Biochemist: The target is a bacterial deoxycytidylate deaminase: MSDKWHDRFLRLAHEVASWSKDRSTQVGAVLIRDDRTPITFAYNGFPRNIDDMVEERHERPTKYQWTSHAEENAICNAARMGASTHGSTLYVTHYPCCGCARKIIQAGISRVVVDGATMDGPFMERWEADIKTSDTMFEEAGVSVVVATHAKTD

The starting nanobody, numbered sequentially like the target, is: EVQLVESGGGVVQPGRSLRLSCAASGFILRESSMHWVRQAPGKGLEWIGNIRLFGRTHYNPSLKSLVTISRDDSTNTLYLQMNSLRAEDTAIYYCARAEYNTIIGPRALGELDYWGKGTLVTVSS

Predicted complex (target, then binder):
């Protein structure tokens, strides 16, 4: 898949991310077949019908118990619709945490494309240890990982 | 545009050490899997090793005690440190980039999308 399609689908993932009500990090995910056919998309947030207007559920560290990650939501959306994720590519705005990495591997997703611009100082300070575990799992499982610069020169 | 420029090659005596540099532009080196590859006269390509996301390194087992790959993220520069050089280390040394961060080992040779022009290292007494 060419760099222009990485840019296109990462831009779409960022648009989807903007729909998230998360007060800290808005994450978007887009699942794409190997022929560029879209499967589904998702953003991080509370699961369907869970009251996201309760203030304390948005505060750290409690928010991590309530929030469903964009990656897992995308996989679950595909499952709800009976769409296979095997051999697909996951475009995600932020590097997956280890919990999502396990789900990505078990869903048969073959490639992950991440926007390198989101791997900034605050994100890395918070998540580096977790995503290092993700990186190890992807290597051992044979999942291809691309860290892309979303702002490739026009 | 992606560019890779090696430097630091030259003539060096056996037993000495040498550090090669690879200046990268057009992409963030820290986010890529960066590889060193060499080709001795009349021989095929030999994968030396790589450095990738999180600073993780992998080396050709036959060379692992003799080489160290590192990078300077602030200058977007890749390095190859070679120690105890011998005549058989005479080769053209290339730096190269792989798109996929999780490709390692000799199979990476088929997945390198950008190559430098190489720098010649000659080890002679």
């Amino acid at each position: 898949m060419s760099d222009k399609w990485h840019d296109r689908f990462l831009r779409l993932a960022h648009e989807v991310a903007s729909w998230s009500k998360d007060r800290s990090t808005q994450v978007g995910a887009v699942l794409i077949r190997d022929d560029r056919t879209p499967i589904t998309f998702a953003y991080n947030g509370f699961p369907r019908n869970i009251d996201d207007m309760v203030e304390e559920r948005h505060e750290r560290p409690t928010k991590y118990q309530w929030t469903s990650h964009a990656e897992e939501n995308a996989i679950c959306n595909a499952a709800r619709m009976g769409a296979s994720t095997h051999g697909s590519t996951l475009y995600v705005t932020h590097y997956p945490c280890c919990g999502c990495a396990r789900k990505i591997i078990q869903a048969g997703i073959s490639r992950v494309v991440v926007d390198g611009a989101t791997m900034d100082g605050p994100f890395m300070e918070r998540w580096e240890a977790d995503i290092k575990t993700s990186d190890t799992m992807f290597e051992e499982a044979g999942v291809s990982v691309v860290v892309a610069t979303h702002a490739k020169t026009d | 545009e992606v560019q890779l420029v090696e430097s630091g090659g030259g003539v060096v005596q056996p037993g000495r050490s040498l550090r090669l540099s690879c200046a990268a532009s057009g992409f963030i080196l820290r986010e890529s899997s960066m590889h060193w590859v060499r080709q001795a006269p009349g021989k095929g390509l030999e994968w030396i090793g790589n450095i990738r996301l999180f600073g993780r390194t992998h080396y050709n087992p036959s060379l692992k005690s003799l080489v160290t790959i590192s990078r300077d993220d602030s200058t977007n520069t890749l390095y190859l440190q070679m120690n105890s050089l011998r005549a058989e280390d005479t080769a053209i040394y290339y730096c190269a980039r792989a798109e996929y961060n999780t490709i390692i080992g000799p199979r990476a040779l088929g997945e390198l999308d950008y190559w430098g022009k190489g720098t010649l290292v000659t080890v002679s007494s």

Structural biologist: Every structure and binding outcome here is a computed prediction, and nothing is measured.

Biochemist: What happens with p.Ile28Pro in the binder's CDR1 and p.Arg56Lys in CDR2?

Structural biologist: Together they are predicted to be helpful, so this mutant becomes the template for further edits. Pro28, like isoleucine, only grazes target Thr149. Lys56 keeps arginine's salt bridge to target Asp135 and hydrogen bond to Thr136, but loses contact with Lys132. These contacts don't explain the gain, and neither edit can be credited alone.

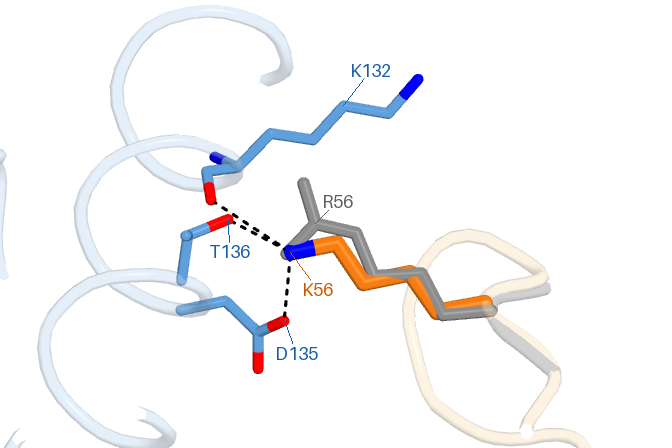
The p.Arg56Lys site, with the old side chain gray, the new one orange, and target Lys132, Asp135 and Thr136 blue. Dashes in these pictures mark polar contacts in a single prediction; the text counts only contacts that most of the models share.

Biochemist: What about p.Phe27Glu in CDR1 with p.Arg52His in CDR2?

Structural biologist: That pair is predicted to be very harmful, and the binder can no longer be placed reliably. In the template, Phe27 only brushes target Thr149, while Arg52 forms salt bridges with target Asp135 and Glu139. A shorter, mostly neutral histidine probably cannot replace those, though either edit could contribute.

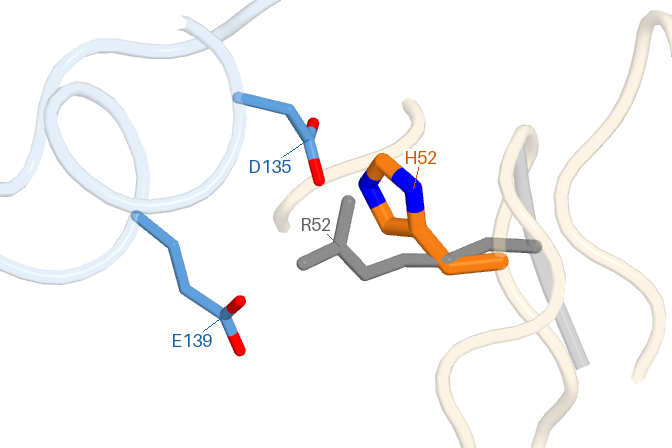
The p.Arg52His edit beside target Asp135 and Glu139.

Biochemist: And p.Asn101Trp, in CDR3?

Structural biologist: It is predicted to be very harmful. Binder Asn101 makes a backbone-to-backbone hydrogen bond with Val145, in a target strand. The mutant has no dependable binding geometry, so I can only infer that tryptophan's bulk interferes with that close approach.

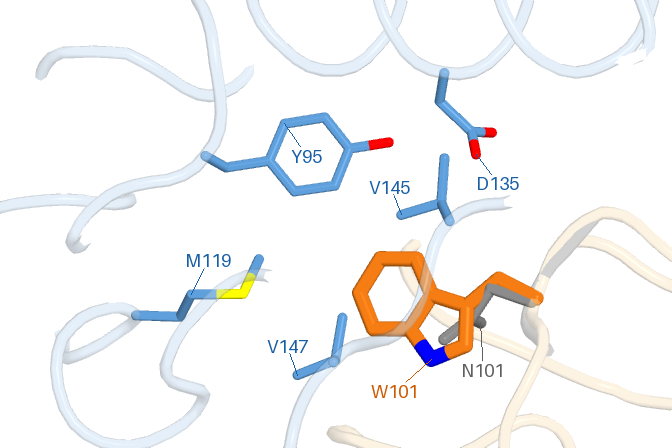
The p.Asn101Trp edit with target Tyr95, Val145 and Val147.

Biochemist: How does p.Arg52Ser fare alone?

Structural biologist: The prediction is very harmful, with no convincing placement on the target. Serine has neither the charge nor the reach to bridge Asp135 and Glu139, which lie a turn apart on a target helix. This single edit suggests that Arg52 is an anchor.

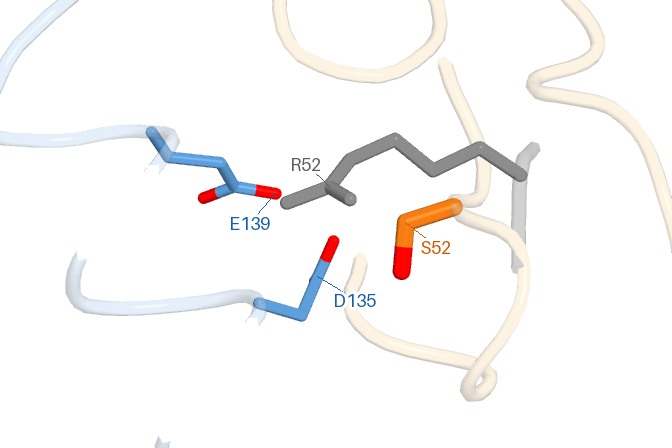
The p.Arg52Ser edit beside target Asp135 and Glu139.

Biochemist: What does p.Asp113Phe do in CDR3?

Structural biologist: It is predicted to be harmful. An acid gives way to an aromatic ring, but neither touches the target consistently, so the contacts offer no explanation.

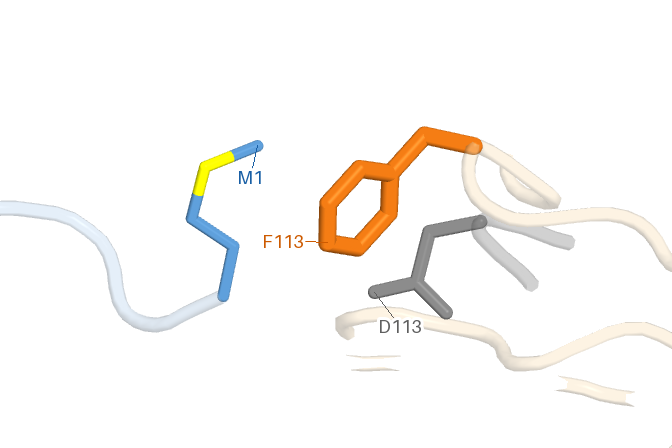
The p.Asp113Phe edit with target Met1.

Biochemist: Suppose the reversion p.Lys56Arg comes with p.Thr102Ile in CDR3?

Structural biologist: The combination is predicted to be harmless but no better, so the template stays. Arg56 regains a hydrogen bond to the backbone of target Lys132. Ile102 still rests against target Glu139 and Val145 but, lacking a hydroxyl, loses threonine's bonds to the backbone of Val143 and Val145. The changes might offset each other.

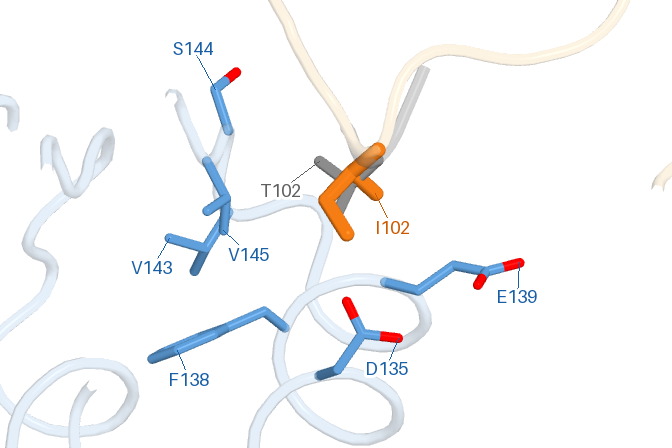
The p.Thr102Ile edit among target Glu139, Val143 and Val145.

Biochemist: And p.Lys56Arg with p.Asn101Ser?

Structural biologist: That pairing is predicted to be harmful. The binder's position becomes uncertain, leaving the template's links to target Asp135, Thr136 and Val145 in doubt. Since Arg56 is tolerated in the previous mutant, I suspect Ser101, although it isn't tested alone.

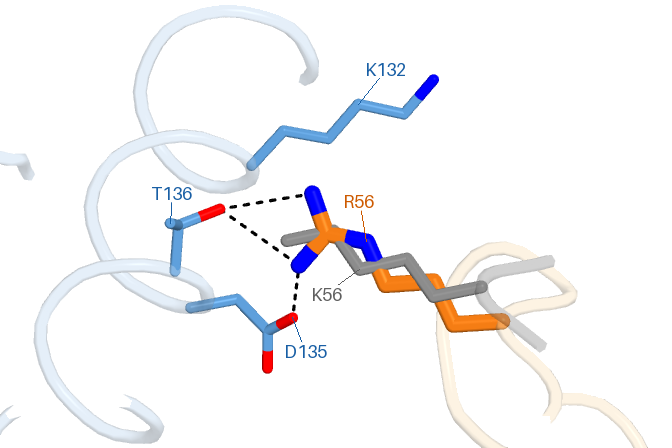
The p.Lys56Arg edit with target Lys132, Asp135 and Thr136.

Biochemist: What comes of p.Arg30Phe in CDR1 plus p.Arg52Leu?

Structural biologist: They are predicted to be very harmful, and no reliable complex emerges. Binder Arg30 has no consistent partner in this template, whereas Arg52 pairs with target Asp135 and Glu139. Putting a hydrocarbon against those acids is the likelier cause.

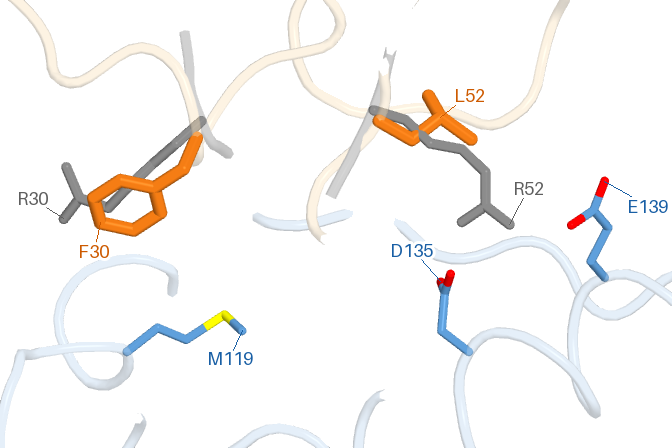
The p.Arg52Leu and p.Arg30Phe edits with target Met119, Asp135 and Glu139.

Biochemist: How about p.Tyr100Ser in CDR3?

Structural biologist: It is predicted to be very helpful and joins the template. Tyr100 lies against target Arg111, Ser144 and Val146 and hydrogen-bonds to Arg111, while Ser100 simply hydrogen-bonds to Ser144. Binder Glu99 now gains a salt bridge to target Arg111, perhaps because the ring is out of the way. Binder Phe54 also picks up target Tyr95 and Met119, although binder Leu53 loses Tyr95, and binder Thr102 loses its bond to target Val145.

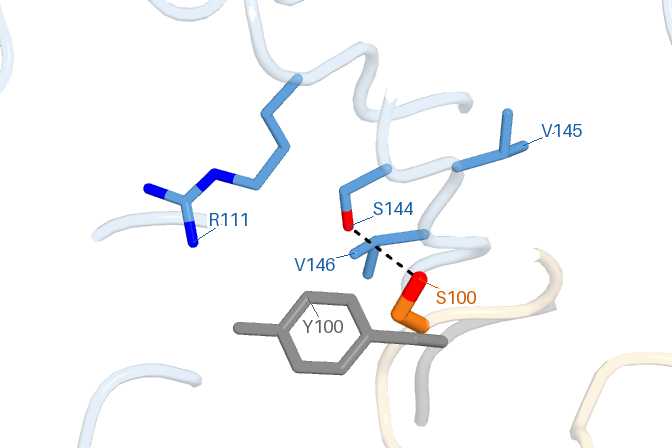
The p.Tyr100Ser edit with target Arg111, Ser144 and Val146.

Biochemist: And next door, p.Glu99Asp?

Structural biologist: The shorter acid is predicted to be harmful. Asp99 still touches target Val146 and escapes the like charge of Asp3, but loses the hydrogen bond to His6 and the salt bridge to Arg111. Reach seems to matter as well as charge. Binder Asn101 also loses its bond to target Val145, and binder Phe54 leaves target Met119.

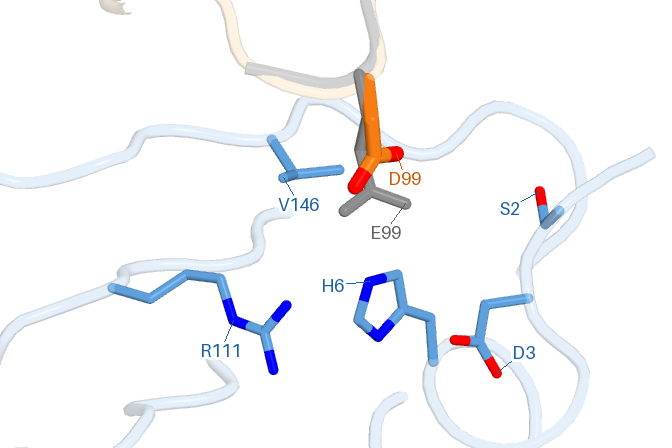
The p.Glu99Asp edit with target Asp3, His6, Arg111 and Val146.

Biochemist: What about p.Thr102Ser with p.Tyr114Trp, both in CDR3?

Structural biologist: Harmful, according to the prediction. Ser102 keeps the hydrogen bond to target Val143's backbone but, without threonine's methyl group, no longer fits against Phe138, Glu139 and Val145. Trp114 loses tyrosine's contact with target Met1. Either loss could matter.

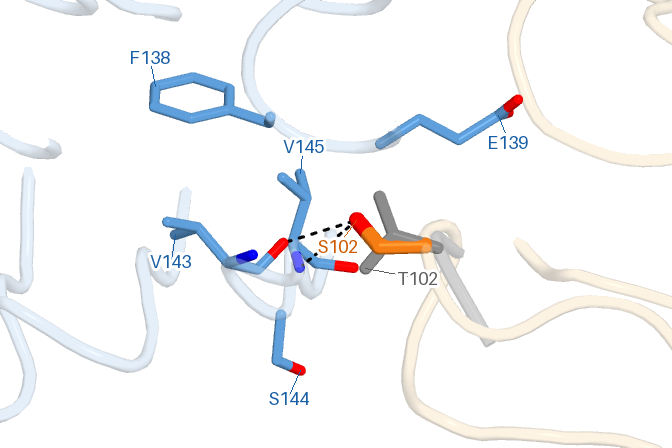
The p.Thr102Ser edit among target Phe138, Glu139, Val143 and Val145.

Biochemist: How do p.Glu31Asp in CDR1 and p.Arg52Tyr fare?

Structural biologist: They are predicted to be very harmful, leaving no trustworthy arrangement to inspect. The template's Glu31 lies against target Gly116 and Val147, and shortening it may cost something. Still, losing Arg52's charge opposite target Asp135 and Glu139 would fit every replacement there.

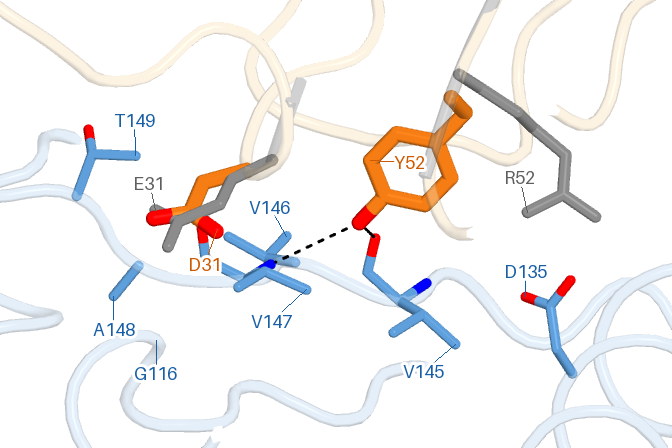
The p.Glu31Asp and p.Arg52Tyr edits with target Gly116, Asp135 and Val147.

Biochemist: And p.Arg30Pro with p.Glu31Lys?

Structural biologist: These are predicted to be harmless, with no real gain, and aren't kept. In the current template, Arg30 forms a salt bridge with target Asp120. Pro30 gives that up, but Lys31 takes it over, hydrogen-bonds to target Gly116's backbone, and touches Val147 and Thr149. Moving the charge along by one position may compensate.

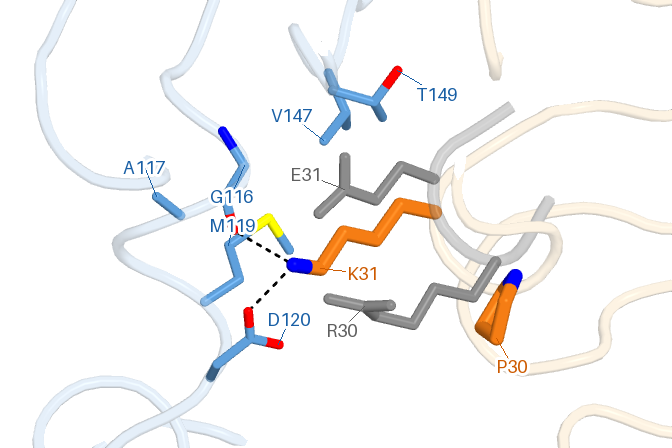
The p.Glu31Lys and p.Arg30Pro edits with target Gly116, Asp120, Val147 and Thr149.

Biochemist: What does p.Glu31Leu do?

Structural biologist: Leucine is predicted to be helpful, and this mutant becomes the template. Leu31 keeps the contacts with target Gly116 and Val147 and adds Met119 and Thr149. This largely nonpolar patch plausibly suits leucine better than a carboxylate. Binder Thr102 regains its bond to target Val145, while binder Leu53 loses target Val147, and binder Phe54 loses target Tyr95 and Met119.

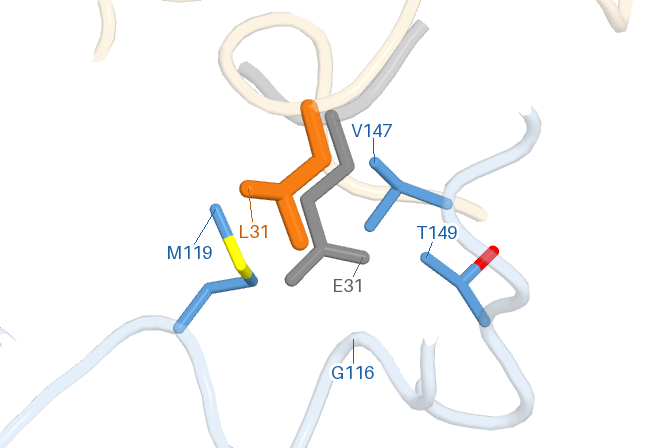
The p.Glu31Leu edit with target Gly116, Met119, Val147 and Thr149.

Biochemist: What about p.Arg30Tyr with p.Leu31Ile?

Structural biologist: The pair is predicted to be very harmful. Tyr30 loses the salt bridge to target Asp120 and only skims Met119. Ile31, which branches closer to the backbone, keeps target Gly116, Val147 and Thr149 but misses Met119. No neighboring lysine replaces the charge this time, though the two effects can't be separated.

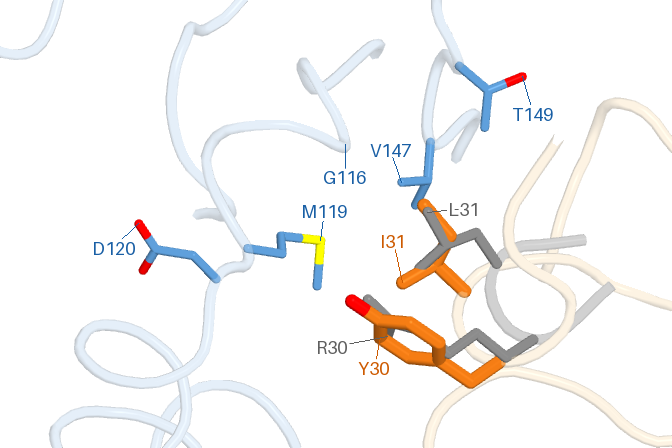
The p.Leu31Ile and p.Arg30Tyr edits with target Gly116, Met119, Asp120 and Val147.

Biochemist: And p.Phe54Tyr in CDR2?

Structural biologist: Adding that hydroxyl is predicted to be harmful. Phe54 nestles against the target's helical residues Met124, Ile131, Lys132 and Asp135, while Tyr54 retains only Lys132 and Asp135. A polar tip probably sits poorly against methionine and isoleucine.

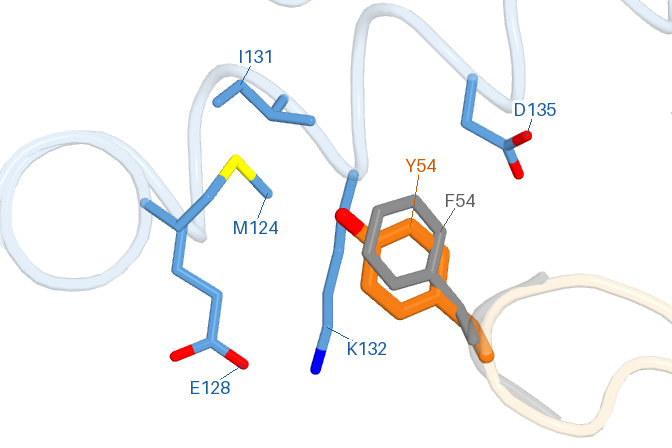
The p.Phe54Tyr edit with target Met124, Ile131, Lys132 and Asp135.

Biochemist: What happens when p.Asn101Trp accompanies p.Thr102Val?

Structural biologist: Together they are predicted to be very harmful. Trp101 leans on target Val145 and Val147, but the backbone hydrogen bond is gone. Val102 touches target Gly142 and Ser144 instead of Phe138, Glu139 and Val145, and loses threonine's hydrogen bonds. Tryptophan is already very harmful alone, so valine's share is unclear.

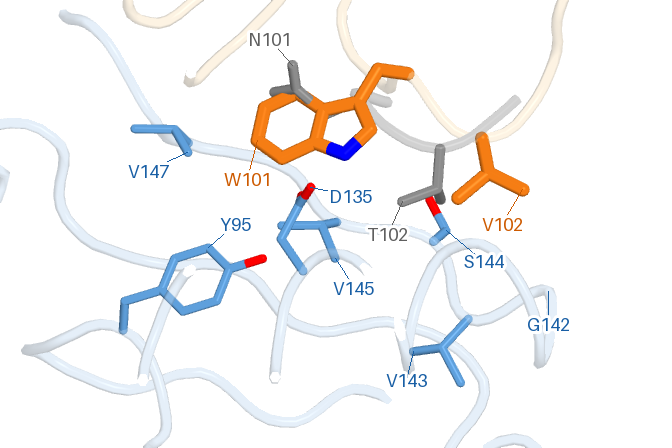
The p.Thr102Val and p.Asn101Trp edits with target Gly142, Ser144, Val145 and Val147.

Biochemist: Which design comes out best overall?

Structural biologist: The template carrying p.Ile28Pro, p.Glu31Leu, p.Arg56Lys and p.Tyr100Ser is predicted to be far better than the start, with a confidently modelled interface. Its sequence is: EVQLVESGGGVVQPGRSLRLSCAASGFPLRLSSMHWVRQAPGKGLEWIGNIRLFGKTHYNPSLKSLVTISRDDSTNTLYLQMNSLRAEDTAIYYCARAESNTIIGPRALGELDYWGKGTLVTVSS

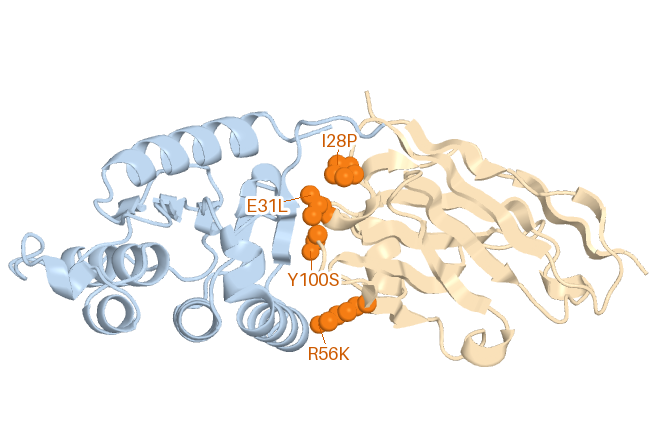
The whole final complex, with the target pale blue, the binder pale orange, and side chains that differ from the start as orange spheres.

Biochemist: So what does this target want from a binder?

Structural biologist: In CDR2, the predictions favor positive charge facing the target's acidic helix: above all Arg52 opposite Asp135 and Glu139, supported by lysine or arginine at 56. Position 54 does better with a plain phenyl ring against target Met124 and Ile131.

In CDR1, they favor leucine at 31 on the patch around target Met119 and Val147, and apparently a nearby positive charge, such as Arg30, for target Asp120.

In CDR3, they favor glutamate at 99, long enough to reach target His6, and a small polar serine at 100. Binder Asn101 pairs with the backbone of target Val145, and binder Thr102 offers both a hydroxyl for that strand and a methyl for packing.

They argue against replacing Arg52, shortening Glu99, putting bulky rings at 100 or 101, adding a hydroxyl to Phe54, or placing phenylalanine at 113.